The surface of glutamate 5-kinase (Terrabacteria group) covered by this nanobody combined two short helices, neighbouring strands and connecting loops, with glutamates scattered among hydrophobic side chains. All structures and binding outcomes here were computed, and none was measured.

Target sequence: MGTRFFSRDQGLGAFKLWLLHGKPVSGRVYVDEGAARAVCCNASLLPVGITGVEGSFSAGDAVSVCDQEGRELARGIVDYSSEELEAVKGLRSQEAAEVLPHTSPDAIHRDYLVLVE

Starting nanobody: EVQLVESGGGVVQPGGSLRLSCAASGFAVSKLIMYWYRQAAGIERELIASIFGSGDPAYVDSVKGRFTISRDNSENTMYLQMNSLRAEDTGLYYCAALLTTGGDGPSGNRKYWGQGTLVTVSS

Backbone model:
Amino acid sequence: MGTRFFSRDQGLGAFKLWLLHGKPVSGRVYVDEGAARAVCCNASLLPVGITGVEGSFSAGDAVSVCDQEGRELARGIVDYSSEELEAVKGLRSQEAAEVLPHTSPDAIHRDYLVLVE
Amino acid sequence: EVQLVESGGGVVQPGGSLRLSCAASGFAVSKLIMYWYRQAAGIERELIASIFGSGDPAYVDSVKGRFTISRDNSENTMYLQMNSLRAEDTGLYYCAALLTTGGDGPSGNRKYWGQGTLVTVSS
């Protein structure tokens, strides 16, 4: 179902509809069981919970968040490029600082992460 | 197996320049994420610059504007051009490379290190 970007509700509801139905995803991010549960409980996705990265994308692109079996759990706007995520996946923030000069605490902030039904 | 050999270290005066090289074998540098680290006496080794397979560079703030990381794929070699050198830039400089698994597999990234080249900035 296609949702127009200029719906009457321009707030969080419009963003959710746009992300789920209007914006194509540029890649996939696979997460471990702990991260999957955290995302489903309205938490940000952290690099430490990421187990795999597919596709080629830049920071600010939309990606699909999938469990280890490939089932889509959520969509979100990443703070990292695909190459940056490949370097920091599975790493805690202190470890990530050893492989990237500048890091974000979140791979996808919870405000930009929307669960798929 | 990736092997990395640094060269180009030496003694320079403050304000001077040096160019470090990191020759890679065993894998194409265009397929690796490559790094320069430095270690001053009594301090833990710190990341200073990186270059991705795409060729995009990134720097820590302390070297930004003074150091340039670059790569020559035909020579399979990474470089670090260091300008406006300061006494605090003195240390062992290491290149490193990260071979990522890519795709949807478990994290299995492998990191390779060179043996280091010494840079001394003194008047």
């Amino acid at each position: 179902m296609g949702t127009r970007f200029f719906s009457r509700d321009q707030g969080l509801g419009a963003f959710k509809l746009w992300l789920l139905h209007g914006k194509p995803v540029s890649g996939r991010v696979y997460v471990d069981e702990g991260a999957a549960r955290a995302v489903c409980c309205n938490a940000s996705l952290l690099p430490v919970g990421i187990t795999g990265v597919e596709g080629s994308f830049s920071a600010g692109d939309a990606v699909s968040v999938c469990d280890q079996e490939g089932r889509e759990l959520a969509r979100g706007i990443v703070d990292y490029s695909s190459e940056e995520l490949e370097a920091v996946k599975g790493l805690r923030s202190q470890e990530a600082a050893e492989v990237l000069p500048h890091t974000s605490p979140d791979a996808i902030h919870r405000d930009y992460l929307v669960l798929v039904e | 197996e990736v092997q990395l050999v640094e060269s180009g270290g030496g003694v320079v005066q403050p304000g001077g320049s040096l160019r470090l090289s990191c020759a890679a074998s065993g894998f194409a540098v265009s397929k690796l994420i490559m790094y320069w680290y430095r270690q001053a006496a009594g301090i833990e080794r710190e990341l200073i610059a990186s270059i991705f397979g795409s060729g995009d560079p990134a720097y820590v703030d302390s070297v930004k504007g003074r150091f340039t990381i670059s790569r020559d794929n035909s020579e399979n070699t990474m470089y670090l051009q260091m300008n406006s050198l300061r006494a605090e830039d003195t240390g062992l400089y290491y290149c490193a490379a990260l071979l990522t698994t890519g795709g949807d597999g478990p994290s299995g990234n492998r990191k390779y290190w060179g043996q280091g080249t010494l840079v001394t900035v003194s008047s």

Residues are numbered sequentially along each chain, not by an antibody scheme. Mutations were always in the nanobody, mostly in its binding loops CDR2 and CDR3, and the residues they touched were the target's. Each candidate was made from the running best.

## Candidate 1: Gly53Lys/Gly105Arg

Two glycines, in CDR2 and CDR3, became positively charged. Neither had assignable contacts, because the starting nanobody could not be placed reliably. The result was a better predicted binder and became the running best. Lys53 formed a salt bridge with target Glu86, while Arg105 found no lasting partner. Charge pairing plausibly helped, although the mutations were not tested separately.

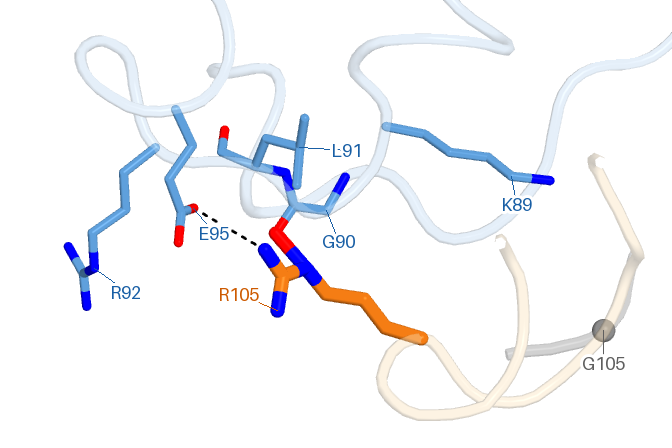
Gly105Arg near target Lys89, Arg92 and Glu95, with the old binder laid onto the new pose (old residue gray, new orange, target blue). Only one of the repeated predictions is pictured each time, with dashes for its possible hydrogen bonds; the text follows the consensus of the predictions, so the two can differ.

## Candidate 2: Ser50Asn

Ser50 in CDR2 grazed target Pro101. Asparagine made a better predicted binder and was kept. It touched Pro101 just as lightly, so the contacts did not explain the gain.

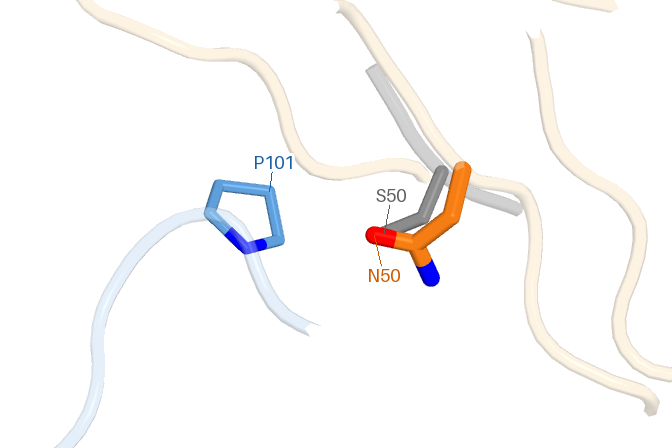
Ser50Asn beside target Pro101.

## Candidate 3: Lys53His/Tyr59Leu

In CDR2, Lys53 now only brushed target Glu83, and the Tyr59 backbone hydrogen-bonded to His102. This pair gave a poorer predicted binder and was dropped. Both contacts persisted. Losing positive charge near an acidic helix may have mattered, but so may losing the tyrosine ring.

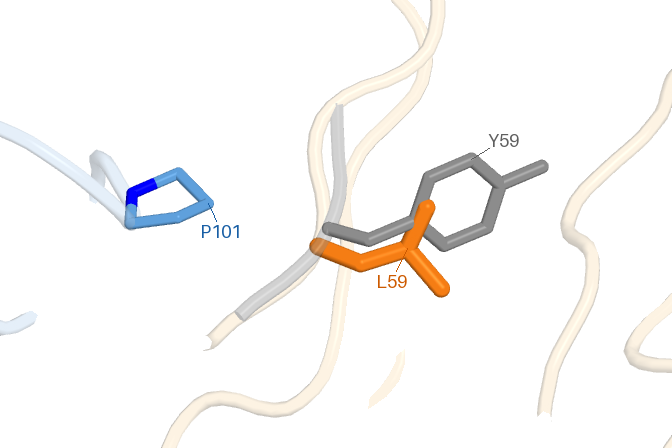
Tyr59Leu beside target Pro101.

## Candidate 4: Ser54His

Ser54 in CDR2 hydrogen-bonded to target Glu83 through both backbone and side chain. With histidine, the nanobody was a far poorer predicted binder, so serine stayed. No reliable placement emerged, suggesting that the ring fitted badly against the helix.

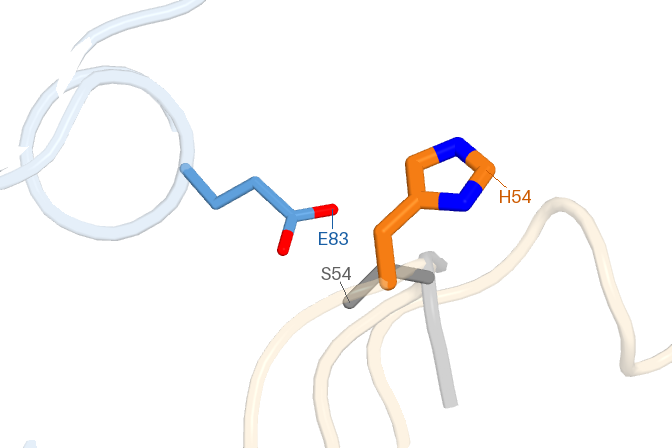
Ser54His beside target Glu83.

## Candidate 5: Gly102Ser

Gly102 in CDR3 had no consistent partner. Serine produced a better predicted binder, which took over as the running best. It lightly touched target Val53 and Glu86. Elsewhere, binder Lys53 regained its salt bridge to Glu86, binder Thr100 hydrogen-bonded to the same glutamate, and binder Pro106 rested against Thr51. Replacing a flexible glycine may have steadied the loop.

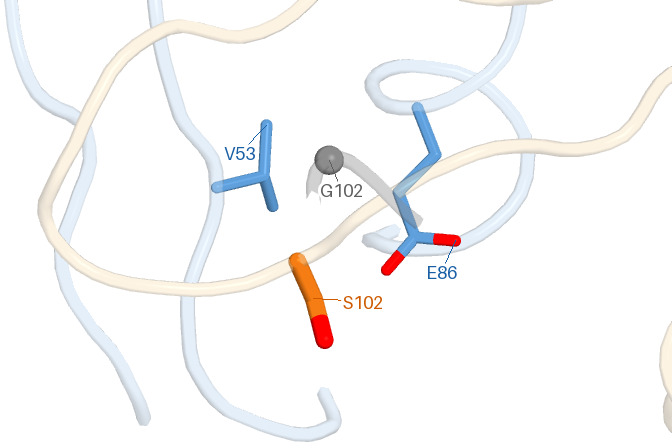
Gly102Ser near target Val53 and Glu86, with the old binder laid onto the new pose.

## Candidate 6: Pro106Tyr

Pro106 in CDR3 lay against Thr51 on a target strand. The tyrosine version was a comparable predicted binder and was not adopted. It still covered Thr51, although binder Lys53 and Thr100 lost their bonds to Glu86. Why those losses cost so little was unclear.

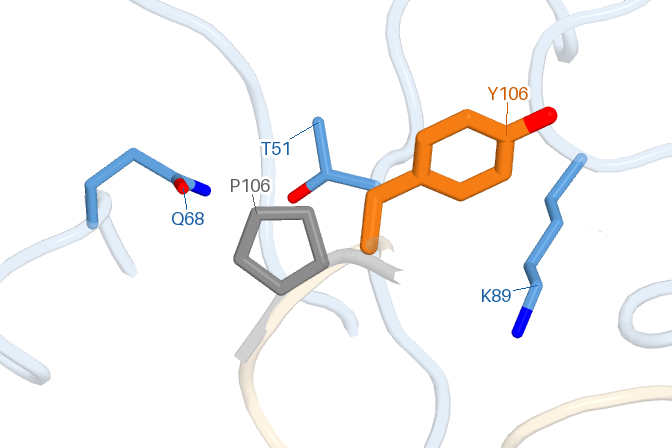
Pro106Tyr with target Thr51, Gln68 and Lys89.

## Candidate 7: Ser102Tyr

Ser102 skimmed target Val53 and Glu86. Enlarging it to tyrosine yielded a far poorer predicted binder, which was set aside. The ring pressed against Glu86, binder Lys53 and Thr100 lost their bonds to that glutamate, and binder Asp104 left target Tyr30. The added bulk probably displaced its neighbours.

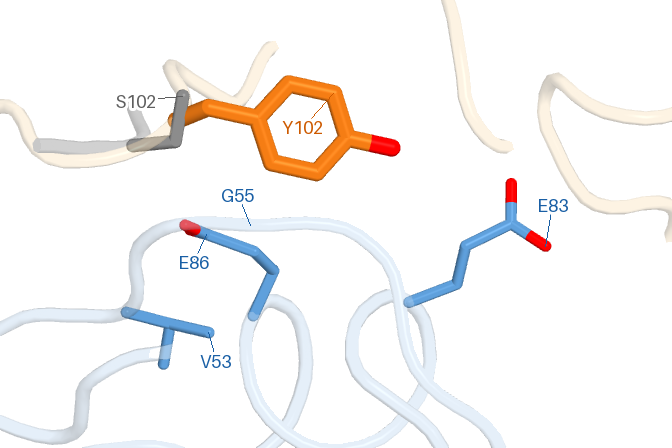
Ser102Tyr with target Val53, Gly55, Glu83 and Glu86.

## Candidate 8: Ser54Asn

Ser54 held target Glu83 by backbone and side-chain hydrogen bonds. Asparagine gave a better predicted binder and was carried forward. Only the backbone bond remained, but binder Lys53 now packed against Glu83, and binder Asp56 no longer sat close to it. Relief of repulsion between those two acids may have outweighed the lost bond.

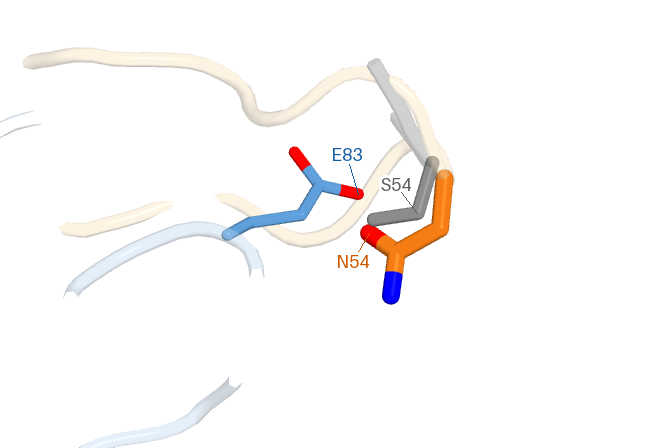
Ser54Asn beside target Glu83.

## Candidate 9: Lys111Val

Lys111 in CDR3 made glancing contact with target Glu98 and Val99. The valine candidate was a much poorer predicted binder, and lysine remained. Val111 had no stable contact, and binder Thr101 lost a hydrogen bond to target Lys89. Lysine may have supplied electrostatic attraction, which needs no tight contact, or supported the loop's shape.

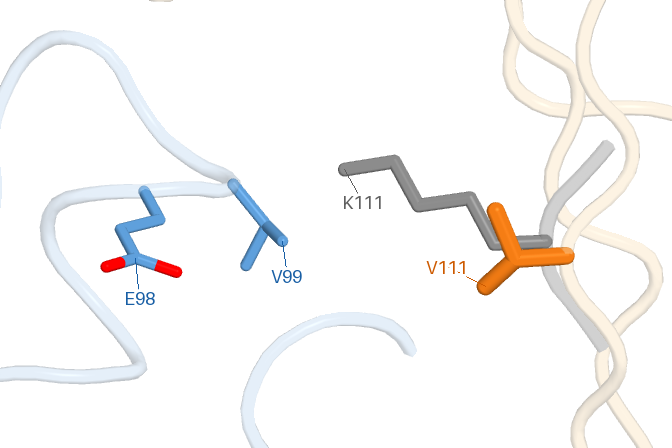
Lys111Val near target Glu98 and Val99.

## Candidate 10: Thr100Ser/Arg105Lys

In CDR3, Thr100 packed against target Glu86 and hydrogen-bonded to it, while Arg105 brushed Thr51. These conservative mutations made a far poorer predicted binder and were discarded. The complex could no longer be modelled confidently. Threonine's methyl group may have positioned its hydroxyl, but either mutation could have been responsible.

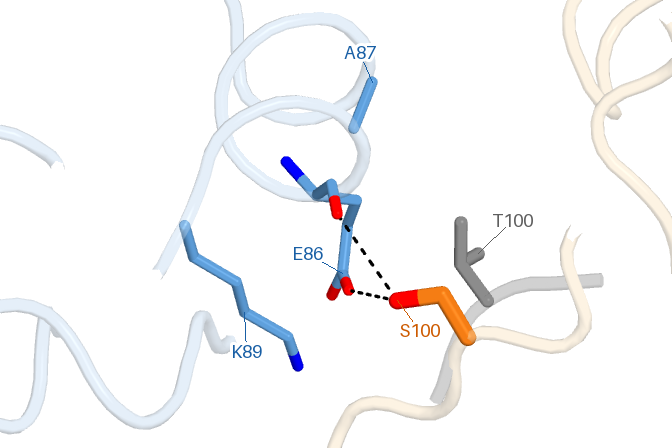
Thr100Ser with target Glu86, Ala87 and Lys89.

## Candidate 11: Ser102His

Ser102 lay just within reach of target Val53, Glu86 and Lys89. A poorer predicted binder resulted from histidine, so serine was retained. His102 hydrogen-bonded to the Val53 backbone and leaned on Glu54. As with tyrosine, new contacts apparently did not repay the cost of accommodating a ring.

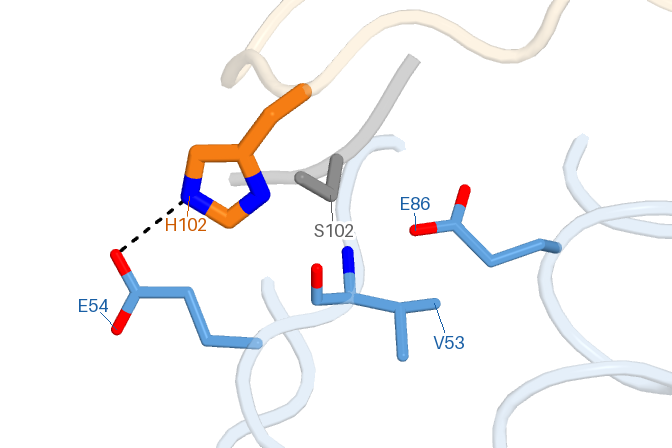
Ser102His with target Val53, Glu54 and Glu86.

## Candidate 12: Phe52His

Phe52 in CDR2 nestled against target Glu83, Glu84 and Leu100. Histidine left a far poorer predicted binder and was rejected. No dependable binding arrangement remained. The smaller, more polar ring probably matched the leucine and the glutamates' carbon stems less well.

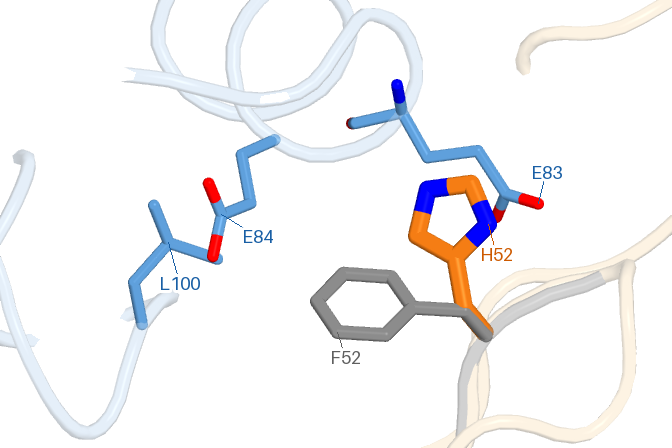
Phe52His near target Glu83, Glu84 and Leu100, with the variant laid onto the earlier pose.

## Candidate 13: Arg105Thr

Arg105 only grazed target Thr51. The threonine variant was a poorer predicted binder, leaving the running best unchanged. The same faint contact persisted and offered no explanation, though positive charge may have helped near this acidic surface.

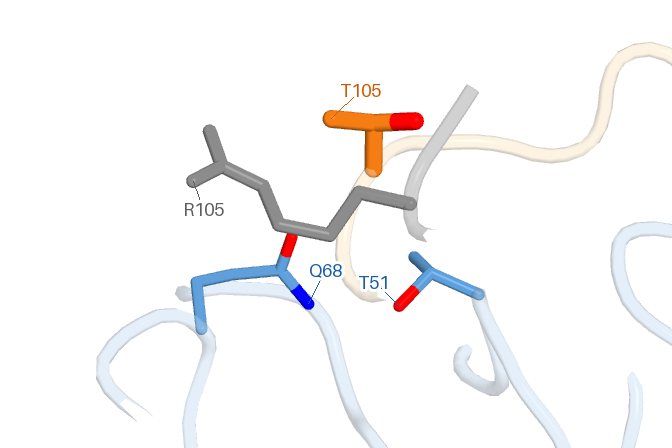
Arg105Thr near target Thr51 and Gln68.

## Candidate 14: Asp104Arg

Asp104 in CDR3 had no persistent contact at this stage. Reversing its charge created a better predicted binder and a new running best. Arg104 lay against target Tyr30 and Glu69 and hydrogen-bonded to the backbones of Gln68 and Glu69. Binder Pro106 gained packing with target Gly52, and binder Asn109 gained a hydrogen bond to target Lys89 as binder Thr101 lost one. A long, positive side chain probably suited this acidic loop better than a short, negative one.

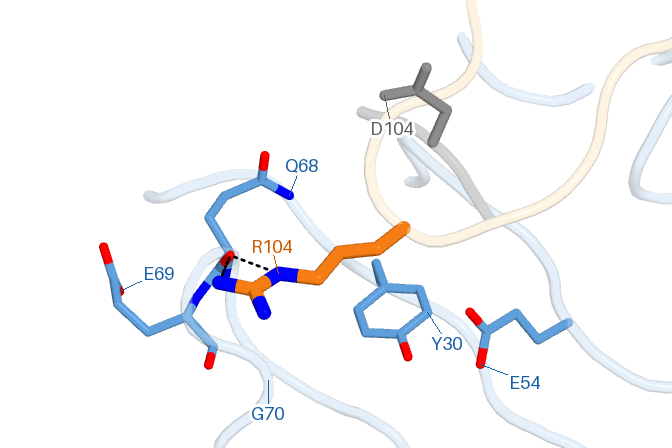
Asp104Arg with target Tyr30, Gln68 and Glu69.

## Candidate 15: Phe52His

With Arg104 in place, Phe52 still rested on target Glu83, Glu84 and Leu100. Histidine again gave a far poorer predicted binder and was dropped. The nanobody could not be placed with confidence, suggesting that the added CDR3 contacts could not replace this packing.

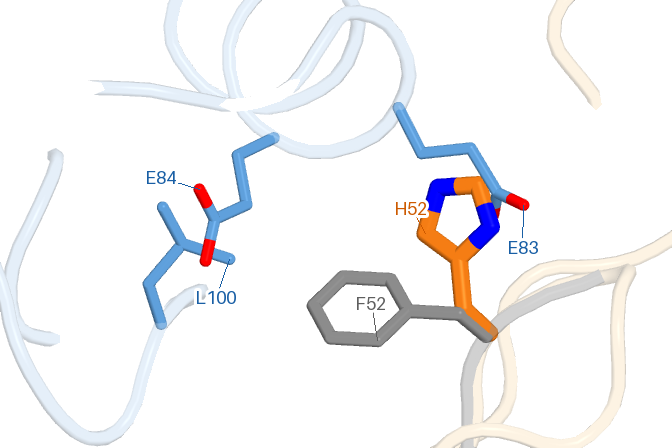
Phe52His laid onto the earlier pose, beside target Glu83, Glu84 and Leu100.

## Candidate 16: Ile33Arg/Lys53Arg

Ile33 in CDR1 lightly touched target Glu83 and Ala87. Lys53 packed against Glu83, bonded to it through its own backbone, and formed a salt bridge with Glu86. The double arginine was a much poorer predicted binder and was not kept. Its position on the target was uncertain. Crowding at the helix may have overridden charge attraction, but neither mutation was isolated.

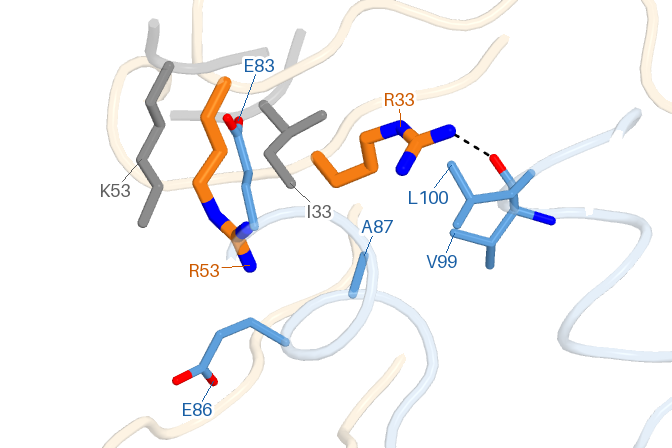
Ile33Arg/Lys53Arg with target Glu83, Glu86, Ala87, Val99 and Leu100.

## Candidate 17: Arg104Lys

Arg104 contacted target Tyr30 and Glu69 and bonded to the Gln68 and Glu69 backbones. Lysine made an essentially equivalent predicted binder, so arginine stayed. Lys104 kept the packing and the Glu69 bond, lost the Gln68 bond, and bonded through its backbone to target Glu54. Either long, positive side chain seemed adequate.

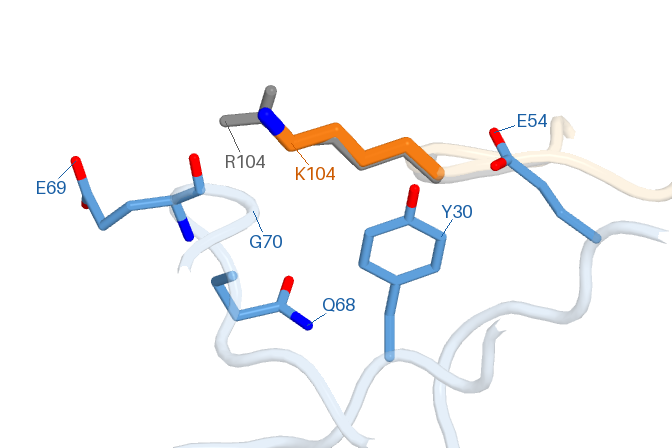
Arg104Lys with target Tyr30, Glu54, Gln68 and Glu69.

## Candidate 18: Arg104Tyr

The same arginine, spanning target Tyr30, Gln68 and Glu69, became tyrosine. This candidate was a poorer predicted binder and went no further. Tyr104 packed against Tyr30 and the target's Gln68 to Gly70 loop, hydrogen-bonded along that loop's backbone, and bonded through its own backbone to Glu54. However, binder Pro106 lost its packing on Thr51. That loss or the missing charge may have outweighed the broader contact.

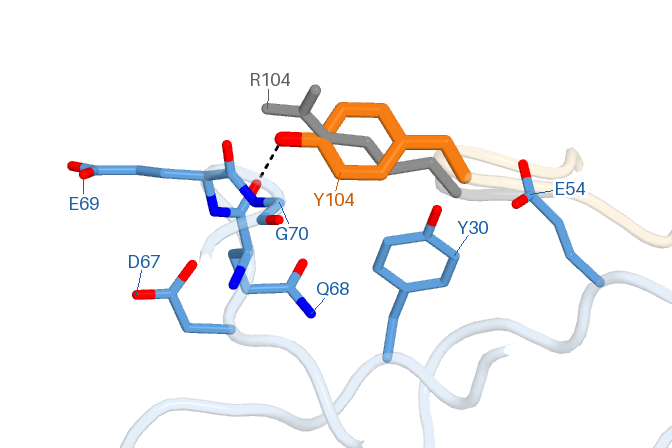
Arg104Tyr with target Tyr30, Glu54, Gln68, Glu69 and Gly70.

## Candidate 19: Asn54Lys/Ala58Tyr

In CDR2, the Asn54 backbone bonded to target Glu83, and Ala58 sat against Pro101. Together the mutations produced a far poorer predicted binder, and neither was retained. Both contacts survived and Lys54 added a hydrogen bond to target Ser56, so the contacts left the decline unexplained. Either larger side chain may have strained the fit.

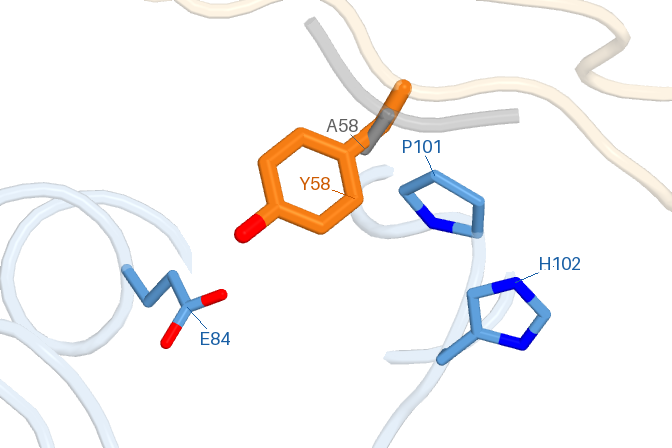
Ala58Tyr with target Glu84, Pro101 and His102.

## The overall best

Candidate 14, carrying Ser50Asn/Gly53Lys/Ser54Asn/Gly102Ser/Asp104Arg/Gly105Arg, finished as the best design. It was a far better predicted binder than the start, with a confidently modelled interface.

Final sequence: EVQLVESGGGVVQPGGSLRLSCAASGFAVSKLIMYWYRQAAGIERELIANIFKNGDPAYVDSVKGRFTISRDNSENTMYLQMNSLRAEDTGLYYCAALLTTSGRRPSGNRKYWGQGTLVTVSS

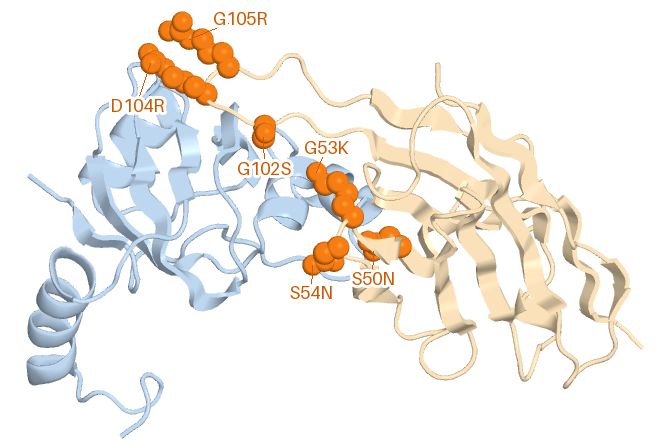
The final complex, with the target pale blue, the binder pale orange and side chains that differ from the start as orange spheres.

At the target's acidic helix, the predictions favored a binder with a hydrophobic ring at 52, lysine at 53 and threonine at 100, the last two engaging target Glu86. They preferred asparagine at binder position 54, serine at 102, and a long, positive side chain at 104 reaching target Tyr30 and Glu69. Binder Tyr35, Tyr37, Leu47, Ala58, Tyr59 and Val60 covered the target from Glu98 to His102, though none was varied alone.

The predictions disfavored histidine at binder positions 52 and 54, rings at 102, and the neutral replacements tried for Arg104, Arg105 and Lys111. Overall, they favored positive charge where it fitted and preserved hydrophobic packing, while extra contacts alone did not ensure a better predicted binder.